The target is a DUF1878 family protein from Halobacillus.

Target sequence: MKNVNLCDTLSFQLKLLSSMKEIDRYPFTKLVIERNLTEREYDETMNLLQTLSDIYEAEREEGLLDYSSLLFHYAGMVCWKLPITQSLAALHSEGYYKELTELLLSYT

Starting minibinder: SREEIREVLEEALREVLKIVIENPDDPDAREVFRILYHAYVPSSIAPIDYERLERLMRNNPEIKRIVEEKLEVLRELEELQ

Backbone model:
Amino acid sequence: MKNVNLCDTLSFQLKLLSSMKEIDRYPFTKLVIERNLTEREYDETMNLLQTLSDIYEAEREEGLLDYSSLLFHYAGMVCWKLPITQSLAALHSEGYYKELTELLLSYT
Amino acid sequence: SREEIREVLEEALREVLKIVIENPDDPDAREVFRILYHAYVPSSIAPIDYERLERLMRNNPEIKRIVEEKLEVLRELEELQ
């Protein structure tokens, strides 16, 4: 009763999919697959980005000019599997939180 | 003062983050940043684990120099409390 082959099979199939040219349109999805994010880690990343987006909007309305603390927040809280700059670039390119991720990239 | 402590931590975070970004494959540098960030946020419950910090910095002398300098300043500021 060995079911190790299902996990190995799925990993192989994901590698095949992530090697297709079409995945280049989805660089964050590709990064999630390559870095083996769980669904929980993915959801936590999206929740973090939403939290940062909300903070950014509030601070913009207050007239702040320096948002580097938001990059500290992202870097300090984001899933350890995700490289800081690469994940922000991938999020931006795939269309997630484009204004926020562009801002954060400007501080890198 | 508390403001001075946060300013010192913020400077440390800025300097260490540059190294983390420049070395994305270095998990020790990134974990040093995480430890400092949790000391920086006011809601942190856990104190700094200095023994773990020393182990993580063993092979990164630039980070070690930055962190040791900032931690000495922090210790002096905390003694004035």

Every structure and every change in binding here is a computer's prediction, not a measurement.

## Step 1: Positions 33 and 47

We begin with two swaps in the binder, F33M and P47I, and expect neither a stronger nor a weaker binder. Phe33, in helix 2, lies against the target's Phe72, Ala75 and Gly76. Methionine, also hydrophobic, loses only Gly76, while the binder's Arg30 gains a hydrogen bond to the backbone of target Val78. Loop position 47 makes no lasting contact either way. The starting sequence remains our working design.

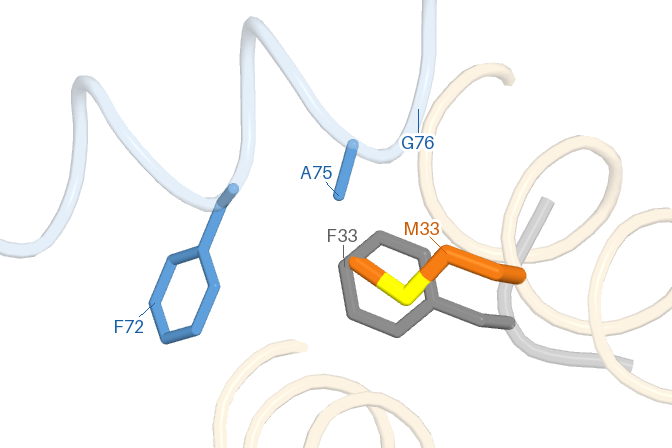
F33M, with the old side chain gray, the new one orange, and target Phe72, Ala75 and Gly76 blue. In every panel, a dashed line is a polar contact in that particular model; the discussion ignores those that don't recur across predictions.

## Step 2: Positions 14, 21, 33 and 34

With R14Q, I21V, F33L and R34Y, we expect a much weaker binder. Gln14 lacks arginine's hydrogen bond to target Ser68, Val21 no longer reaches target Thr108, and Leu33 keeps only target Ala75. Tyr34, like the arginine before it, just grazes the target. The shorter side chains probably leave the interface underfilled, and we drop the set.

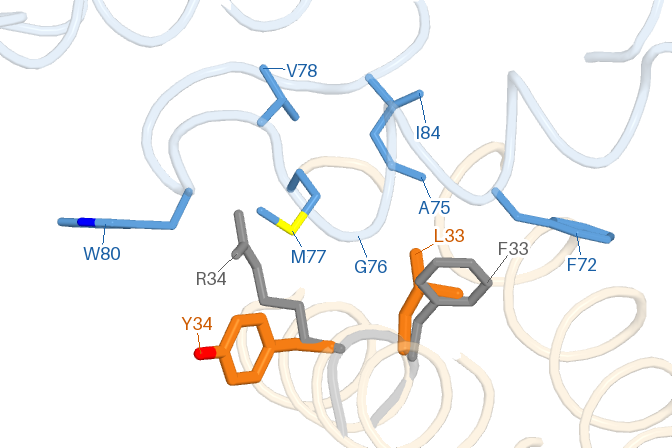
F33L and R34Y near target Phe72, Ala75 and Gly76.

## Step 3: Positions 10, 17, 21 and 33

Next come E10A, L17M, I21A and F33Y, predicted to give a far weaker binder. No reliable complex emerges, so we can read only the old contacts: binder residues 10, 17 and 33 all met target Phe72, and residue 21 met Thr108. The alanines may remove too much of that surface.

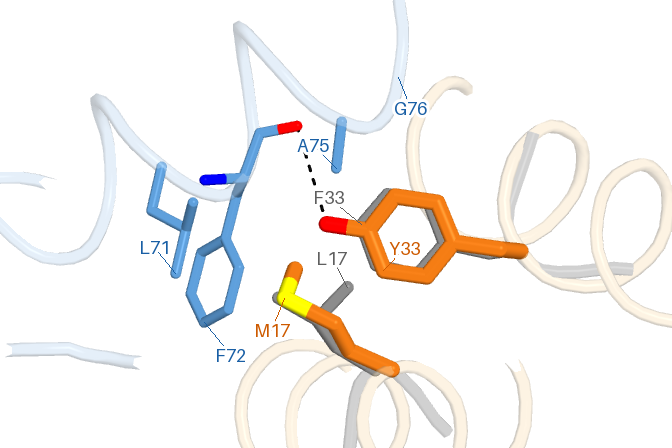
F33Y and L17M beside target Leu71, Phe72 and Ala75.

## Step 4: Positions 30 and 34

The pair R30Q and R34I is expected to make a weaker binder. The binder's Arg30 hydrogen-bonds to the backbone of target Cys79, Trp80 and Leu82, and rests against Trp80 and Ile84. Arginine suits such a loop, offering backbone carbonyls several donors on a long arm. Gln30 merely brushes Trp80. Since position 34 hardly engages the target before or after, the loss at 30 is the likelier cause.

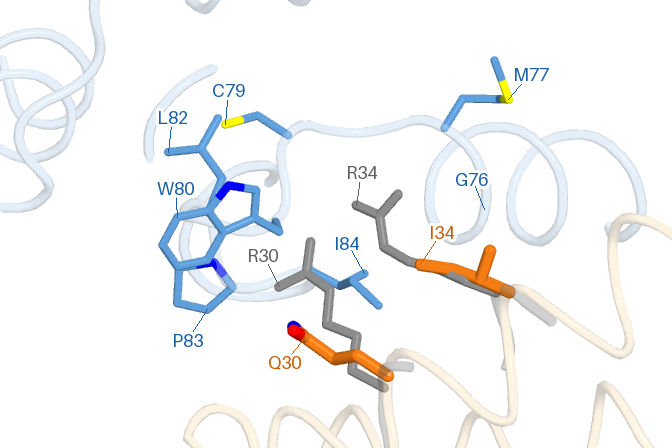
R30Q and R34I by target Cys79, Trp80 and Leu82.

## Step 5: Positions 17, 33, 34 and 37

A much weaker binder is the forecast for L17I, F33Y, R34N and Y37N, and its placement is uncertain. The binder's Tyr37 covered target Phe72, His73, Gly76 and Met77, a patch that small, polar asparagine is unlikely to span. The other swaps may also contribute.

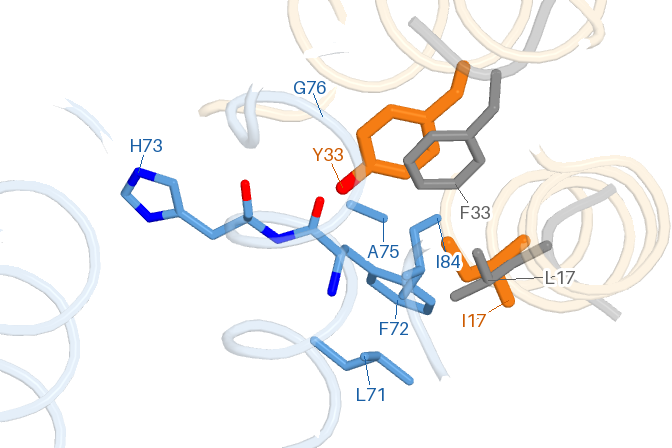
F33Y and L17I near target Leu71, Phe72 and Gly76.

## Step 6: Positions 10, 14, 30 and 34

Now E10R, R14I, R30W and R34A yield what is expected to be a far weaker binder. It shifts on the target, and Arg10 forms a salt bridge with target Asp66. But Ile14 cannot hydrogen-bond to Ser68, and Trp30 trades the target's loop for Ala75. The new charge pair apparently cannot repay those losses.

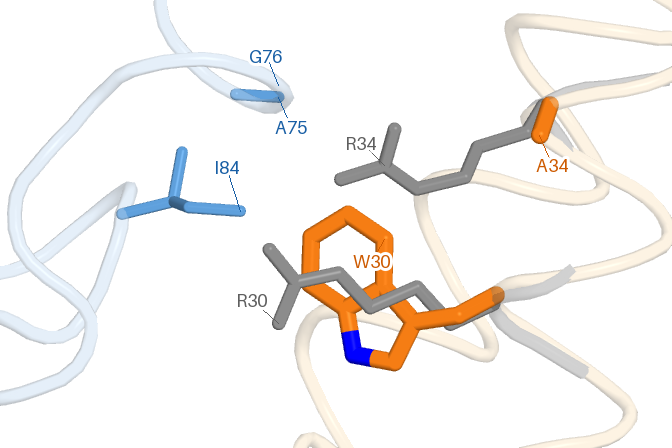
R30W and R34A near target Ala75, Gly76 and Ile84, with the old binder superimposed on the new pose.

## Step 7: Positions 17, 27, 37 and 71

With L17V, P27K, Y37W and L71V, we expect a stronger binder. Trp37 meets the same target residues as tyrosine did, and its broader ring may cover them better, especially where Gly76 leaves room. Val17 keeps target Phe72 but lets go of Leu71, Lys27 grazes target Trp80, and the binder's own position 71 stays off the interface. No swap is isolated, and all four enter the working design.

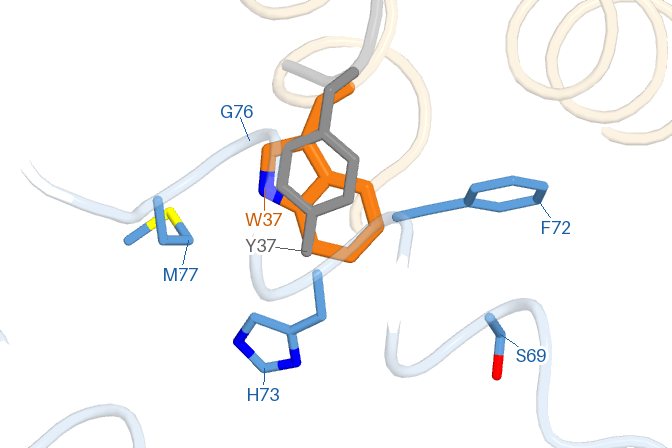
Y37W against target Phe72, His73, Gly76 and Met77.

## Step 8: Positions 41 and 46

Two binder loop swaps, V41A and A46S, are predicted to give a stronger binder. Neither position holds a contact with the target, before or after, so contacts do not explain this. Both join the working design, in which Arg34 now hydrogen-bonds to the backbone of target Gly76 and Val78.

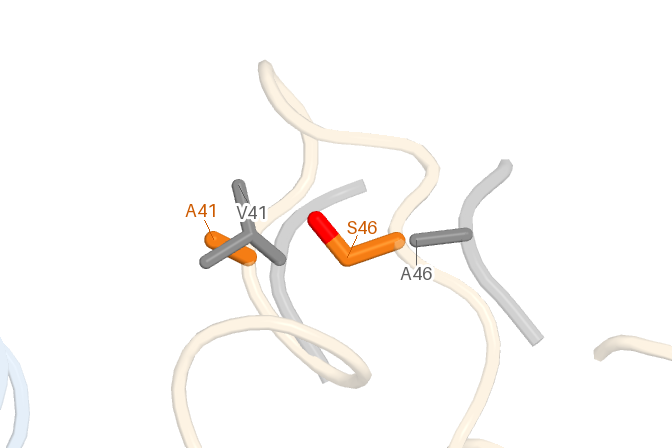
V41A and A46S, with no target residue near enough to draw.

## Step 9: Positions 13, 20, 30 and 34

L13R, V20L, R30E and R34K leave us expecting a much weaker binder, with no trustworthy pose. Glutamate at 30 cannot donate the hydrogen bonds that arginine gave the target's backbone. Arg13 also puts a charge where leucine met target Phe72. Either could be costly.

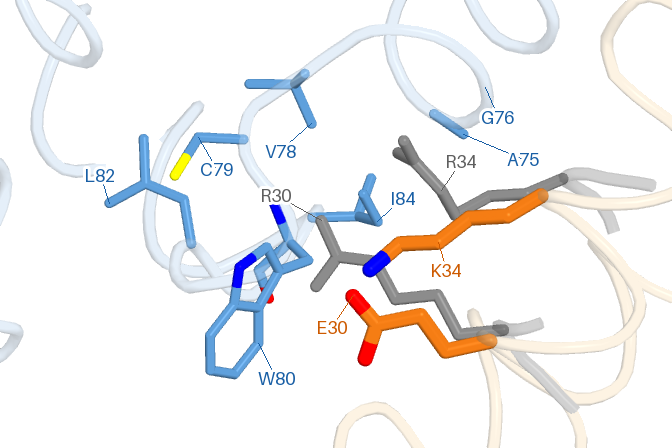
R30E and R34K by target Val78, Cys79 and Trp80, with the variant overlaid on the earlier pose.

## Step 10: Positions 13, 17, 21 and 34

For L13F, V17I, I21V and R34Q, the prediction is a weaker binder. The hydrophobic swaps keep their partners, and Ile17 even adds target Leu71. Gln34 touches target Gly76 but loses the backbone hydrogen bonds to it and Val78, the most visible candidate for the decline.

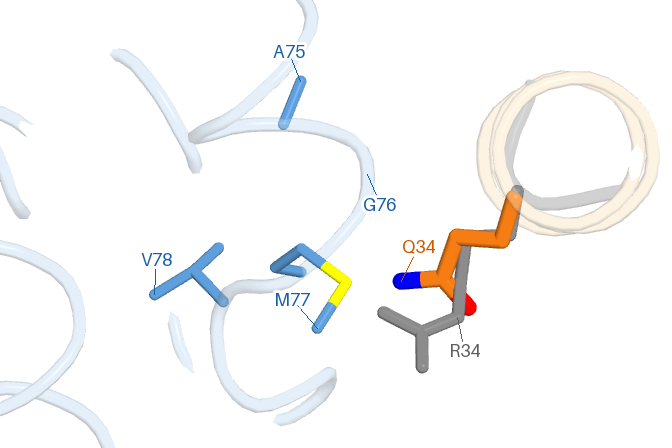
R34Q beside target Gly76, Met77 and Val78.

## Step 11: Positions 24, 33, 37 and 38

Together, P24V, F33E, W37N and H38I are expected to make a far weaker binder. The binder finds no convincing placement. Positions 24 and 38 were marginal, but the rings at 33 and 37 both covered target Phe72 and Gly76. An acid and an amide probably suit that largely nonpolar surface poorly.

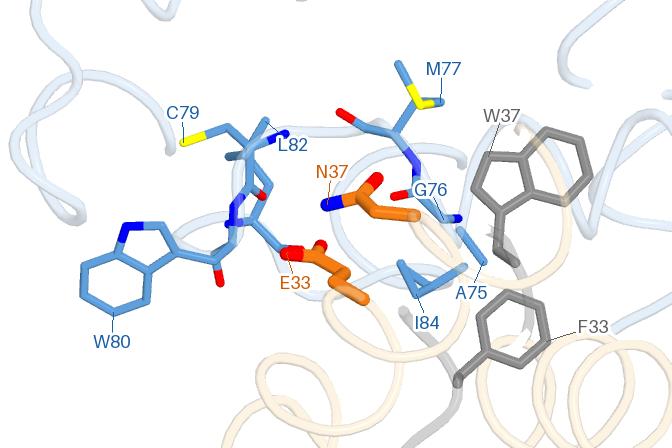
W37N and F33E near target Ala75, Gly76 and Met77, with the variant placed on the earlier pose.

## Step 12: Positions 10, 13, 30 and 33

We turn to E10F, L13V, R30F and F33G, and expect a much weaker binder. Phe10 settles against target Ser69 and Phe72, and Phe30 against Val78 and Trp80. Yet the hydrogen bonds from binder positions 14 and 30 vanish, and Gly33 loses hold of the target. Added hydrophobic contact seems a poor substitute.

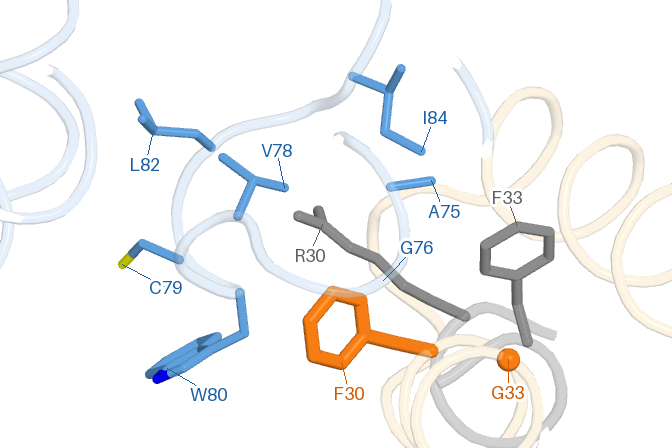
R30F and F33G near target Ala75, Val78 and Trp80.

## Step 13: Positions 33 and 50

F33M returns, now with Y50R, and the result is predicted to be a far weaker binder. Met33 again loses target Gly76, while the binder's Arg30 releases Ile84 and its Arg34 loses the bond to Val78. Position 50, in helix 3, has no lasting target contact. Methionine was tolerated in step 1, so Y50R may disturb the binder's fold, or the changed background may matter.

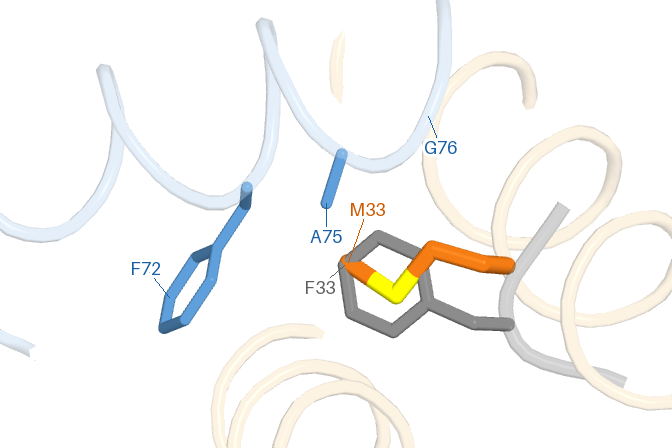
F33M against target Phe72, Ala75 and Gly76.

## Step 14: Positions 14, 21, 30 and 33

A far weaker binder is expected from R14K, I21Y, R30N and F33A. With no dependable complex, we can only infer why. Asn30 is probably too short to reproduce arginine's grip on the target's loop, and Ala33 has no ring to lay on target Phe72.

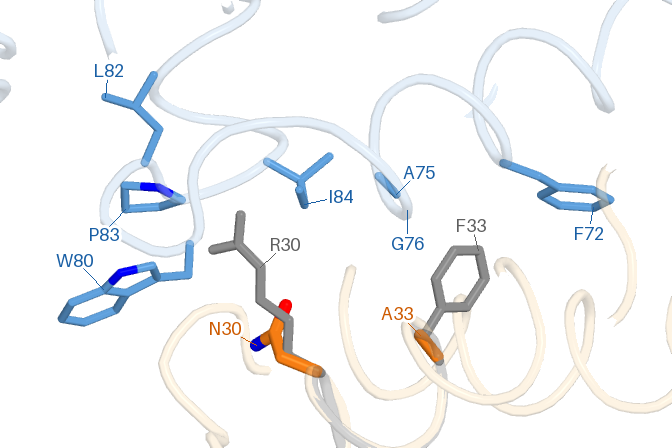
R30N and F33A near target Phe72, Trp80 and Leu82, with the variant set onto the earlier pose.

## Step 15: Positions 13, 14, 20 and 30

The swaps L13I, R14H, V20S and R30D give a predicted binder that is much weaker. Its position is again unresolved. The arginines that bonded to target Ser68 and to the loop are both gone, and short, negative Asp30 is a poor partner for backbone carbonyls.

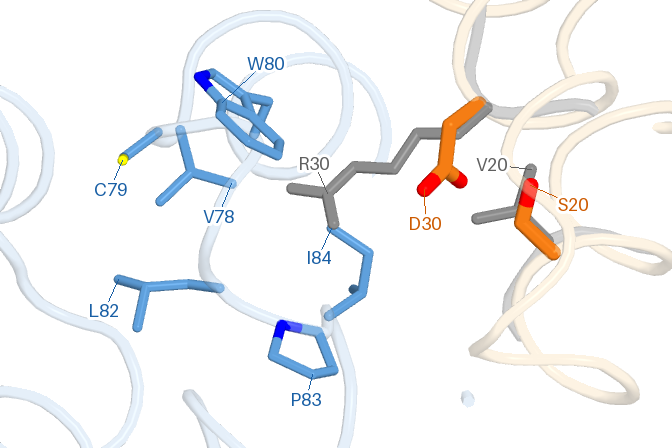
R30D and V20S by target Cys79, Trp80 and Ile84, with the variant overlaid on the earlier pose.

## Step 16: Positions 10, 24, 33 and 34

With E10Y, P24I, F33L and R34Y, expect a much weaker binder. Tyr10 and Ile24 make firmer contact with target Phe72 and Pro83, respectively. However, Leu33 retains only Ala75, Tyr34 loses the backbone bonds, and the binder's Arg14 parts from Ser68. Gains at the edges apparently do not offset these losses.

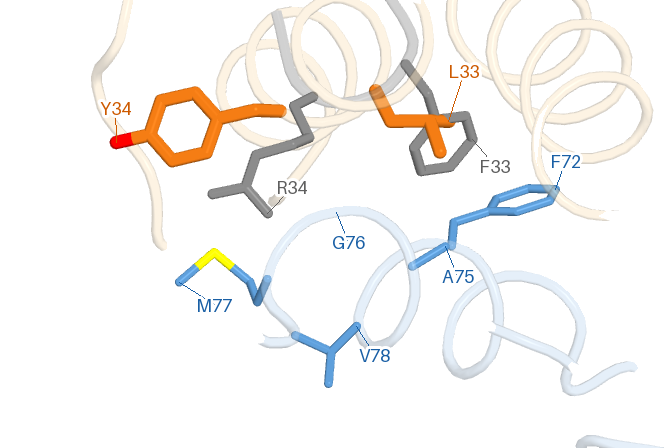
F33L and R34Y near target Ala75, Gly76 and Val78.

## Step 17: Positions 14 and 30

R14L and R30A are expected to produce a far weaker binder. Leu14 still touches target Ser68 and Phe72 but cannot hydrogen-bond through its side chain, and Ala30 loses the target altogether. The binder shifts, suggesting that these arginines help fix its position.

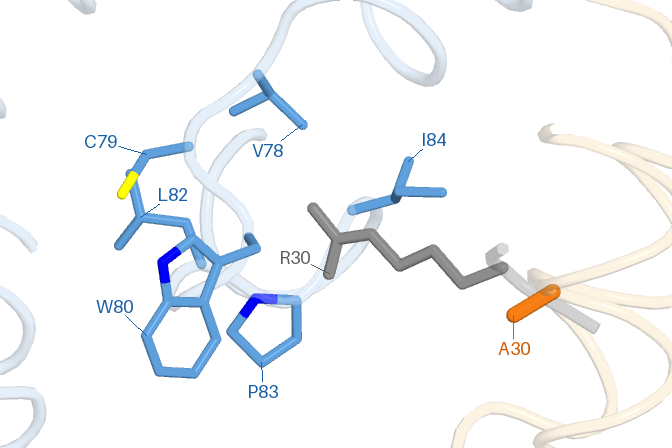
R30A beside target Cys79, Trp80 and Leu82.

## Step 18: Positions 17, 41, 52 and 71

For V17L, A41V, R52D and V71E, the prediction is a much weaker binder. Leu17 regains target Leu71, and the other positions stay off the interface, so contacts offer no explanation. New acids in helices 3 and 4 might unsettle the binder itself.

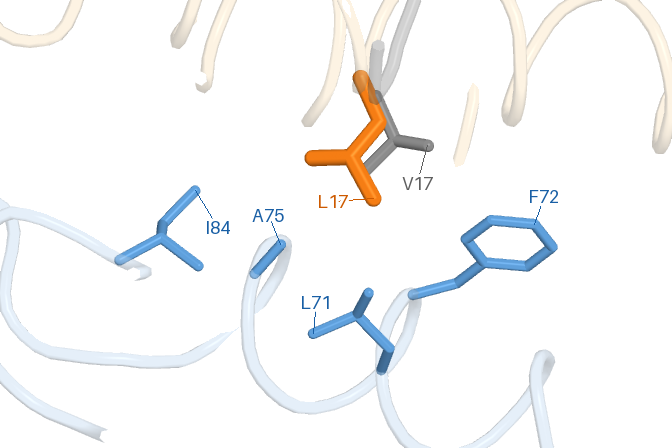
V17L near target Leu71, Phe72 and Ala75.

## What the target wants

The best design comes from step 8. It carries L17V, P27K, Y37W, V41A, A46S and L71V, and is expected to be a stronger binder than the start.

Final sequence: SREEIREVLEEALREVVKIVIENPDDKDAREVFRILWHAYAPSSISPIDYERLERLMRNNPEIKRIVEEKVEVLRELEELQ

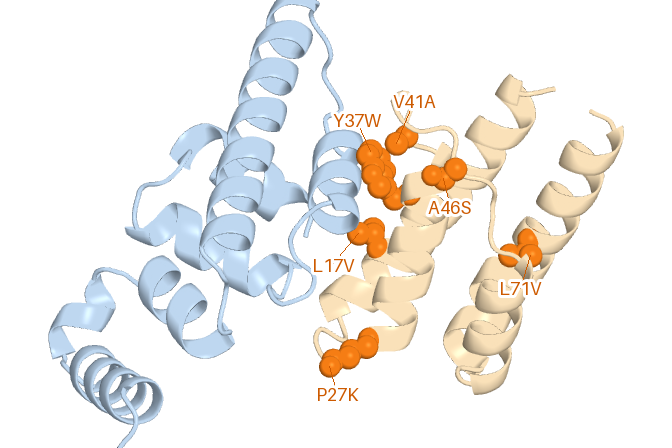
The final complex, with the target pale blue, the binder pale orange and changed side chains as orange spheres.

The predictions favor a hydrophobic cover over the target's Phe72 and its neighbors. The binder supplies Leu13 and Val17 from helix 1, and Phe33 and Trp37 from helix 2, while Ile21 reaches target Thr108. Position 37 seems to want a large aromatic ring. Position 33 does best with phenylalanine, though methionine was tolerated once.

Around that cover, they favor arginines: Arg14 for target Ser68, Arg30 for the backbone of Cys79, Trp80 and Leu82, and Arg34 for the backbone of Gly76 and Val78. Every variant replacing one of these is predicted to be weaker, though none changed it alone.

They disfavor tiny or strongly polar residues at 33 and 37, and trading the arginines' hydrogen bonds for extra hydrophobic contact. They also suggest caution with new charges away from the interface, where a swap may matter without touching the target.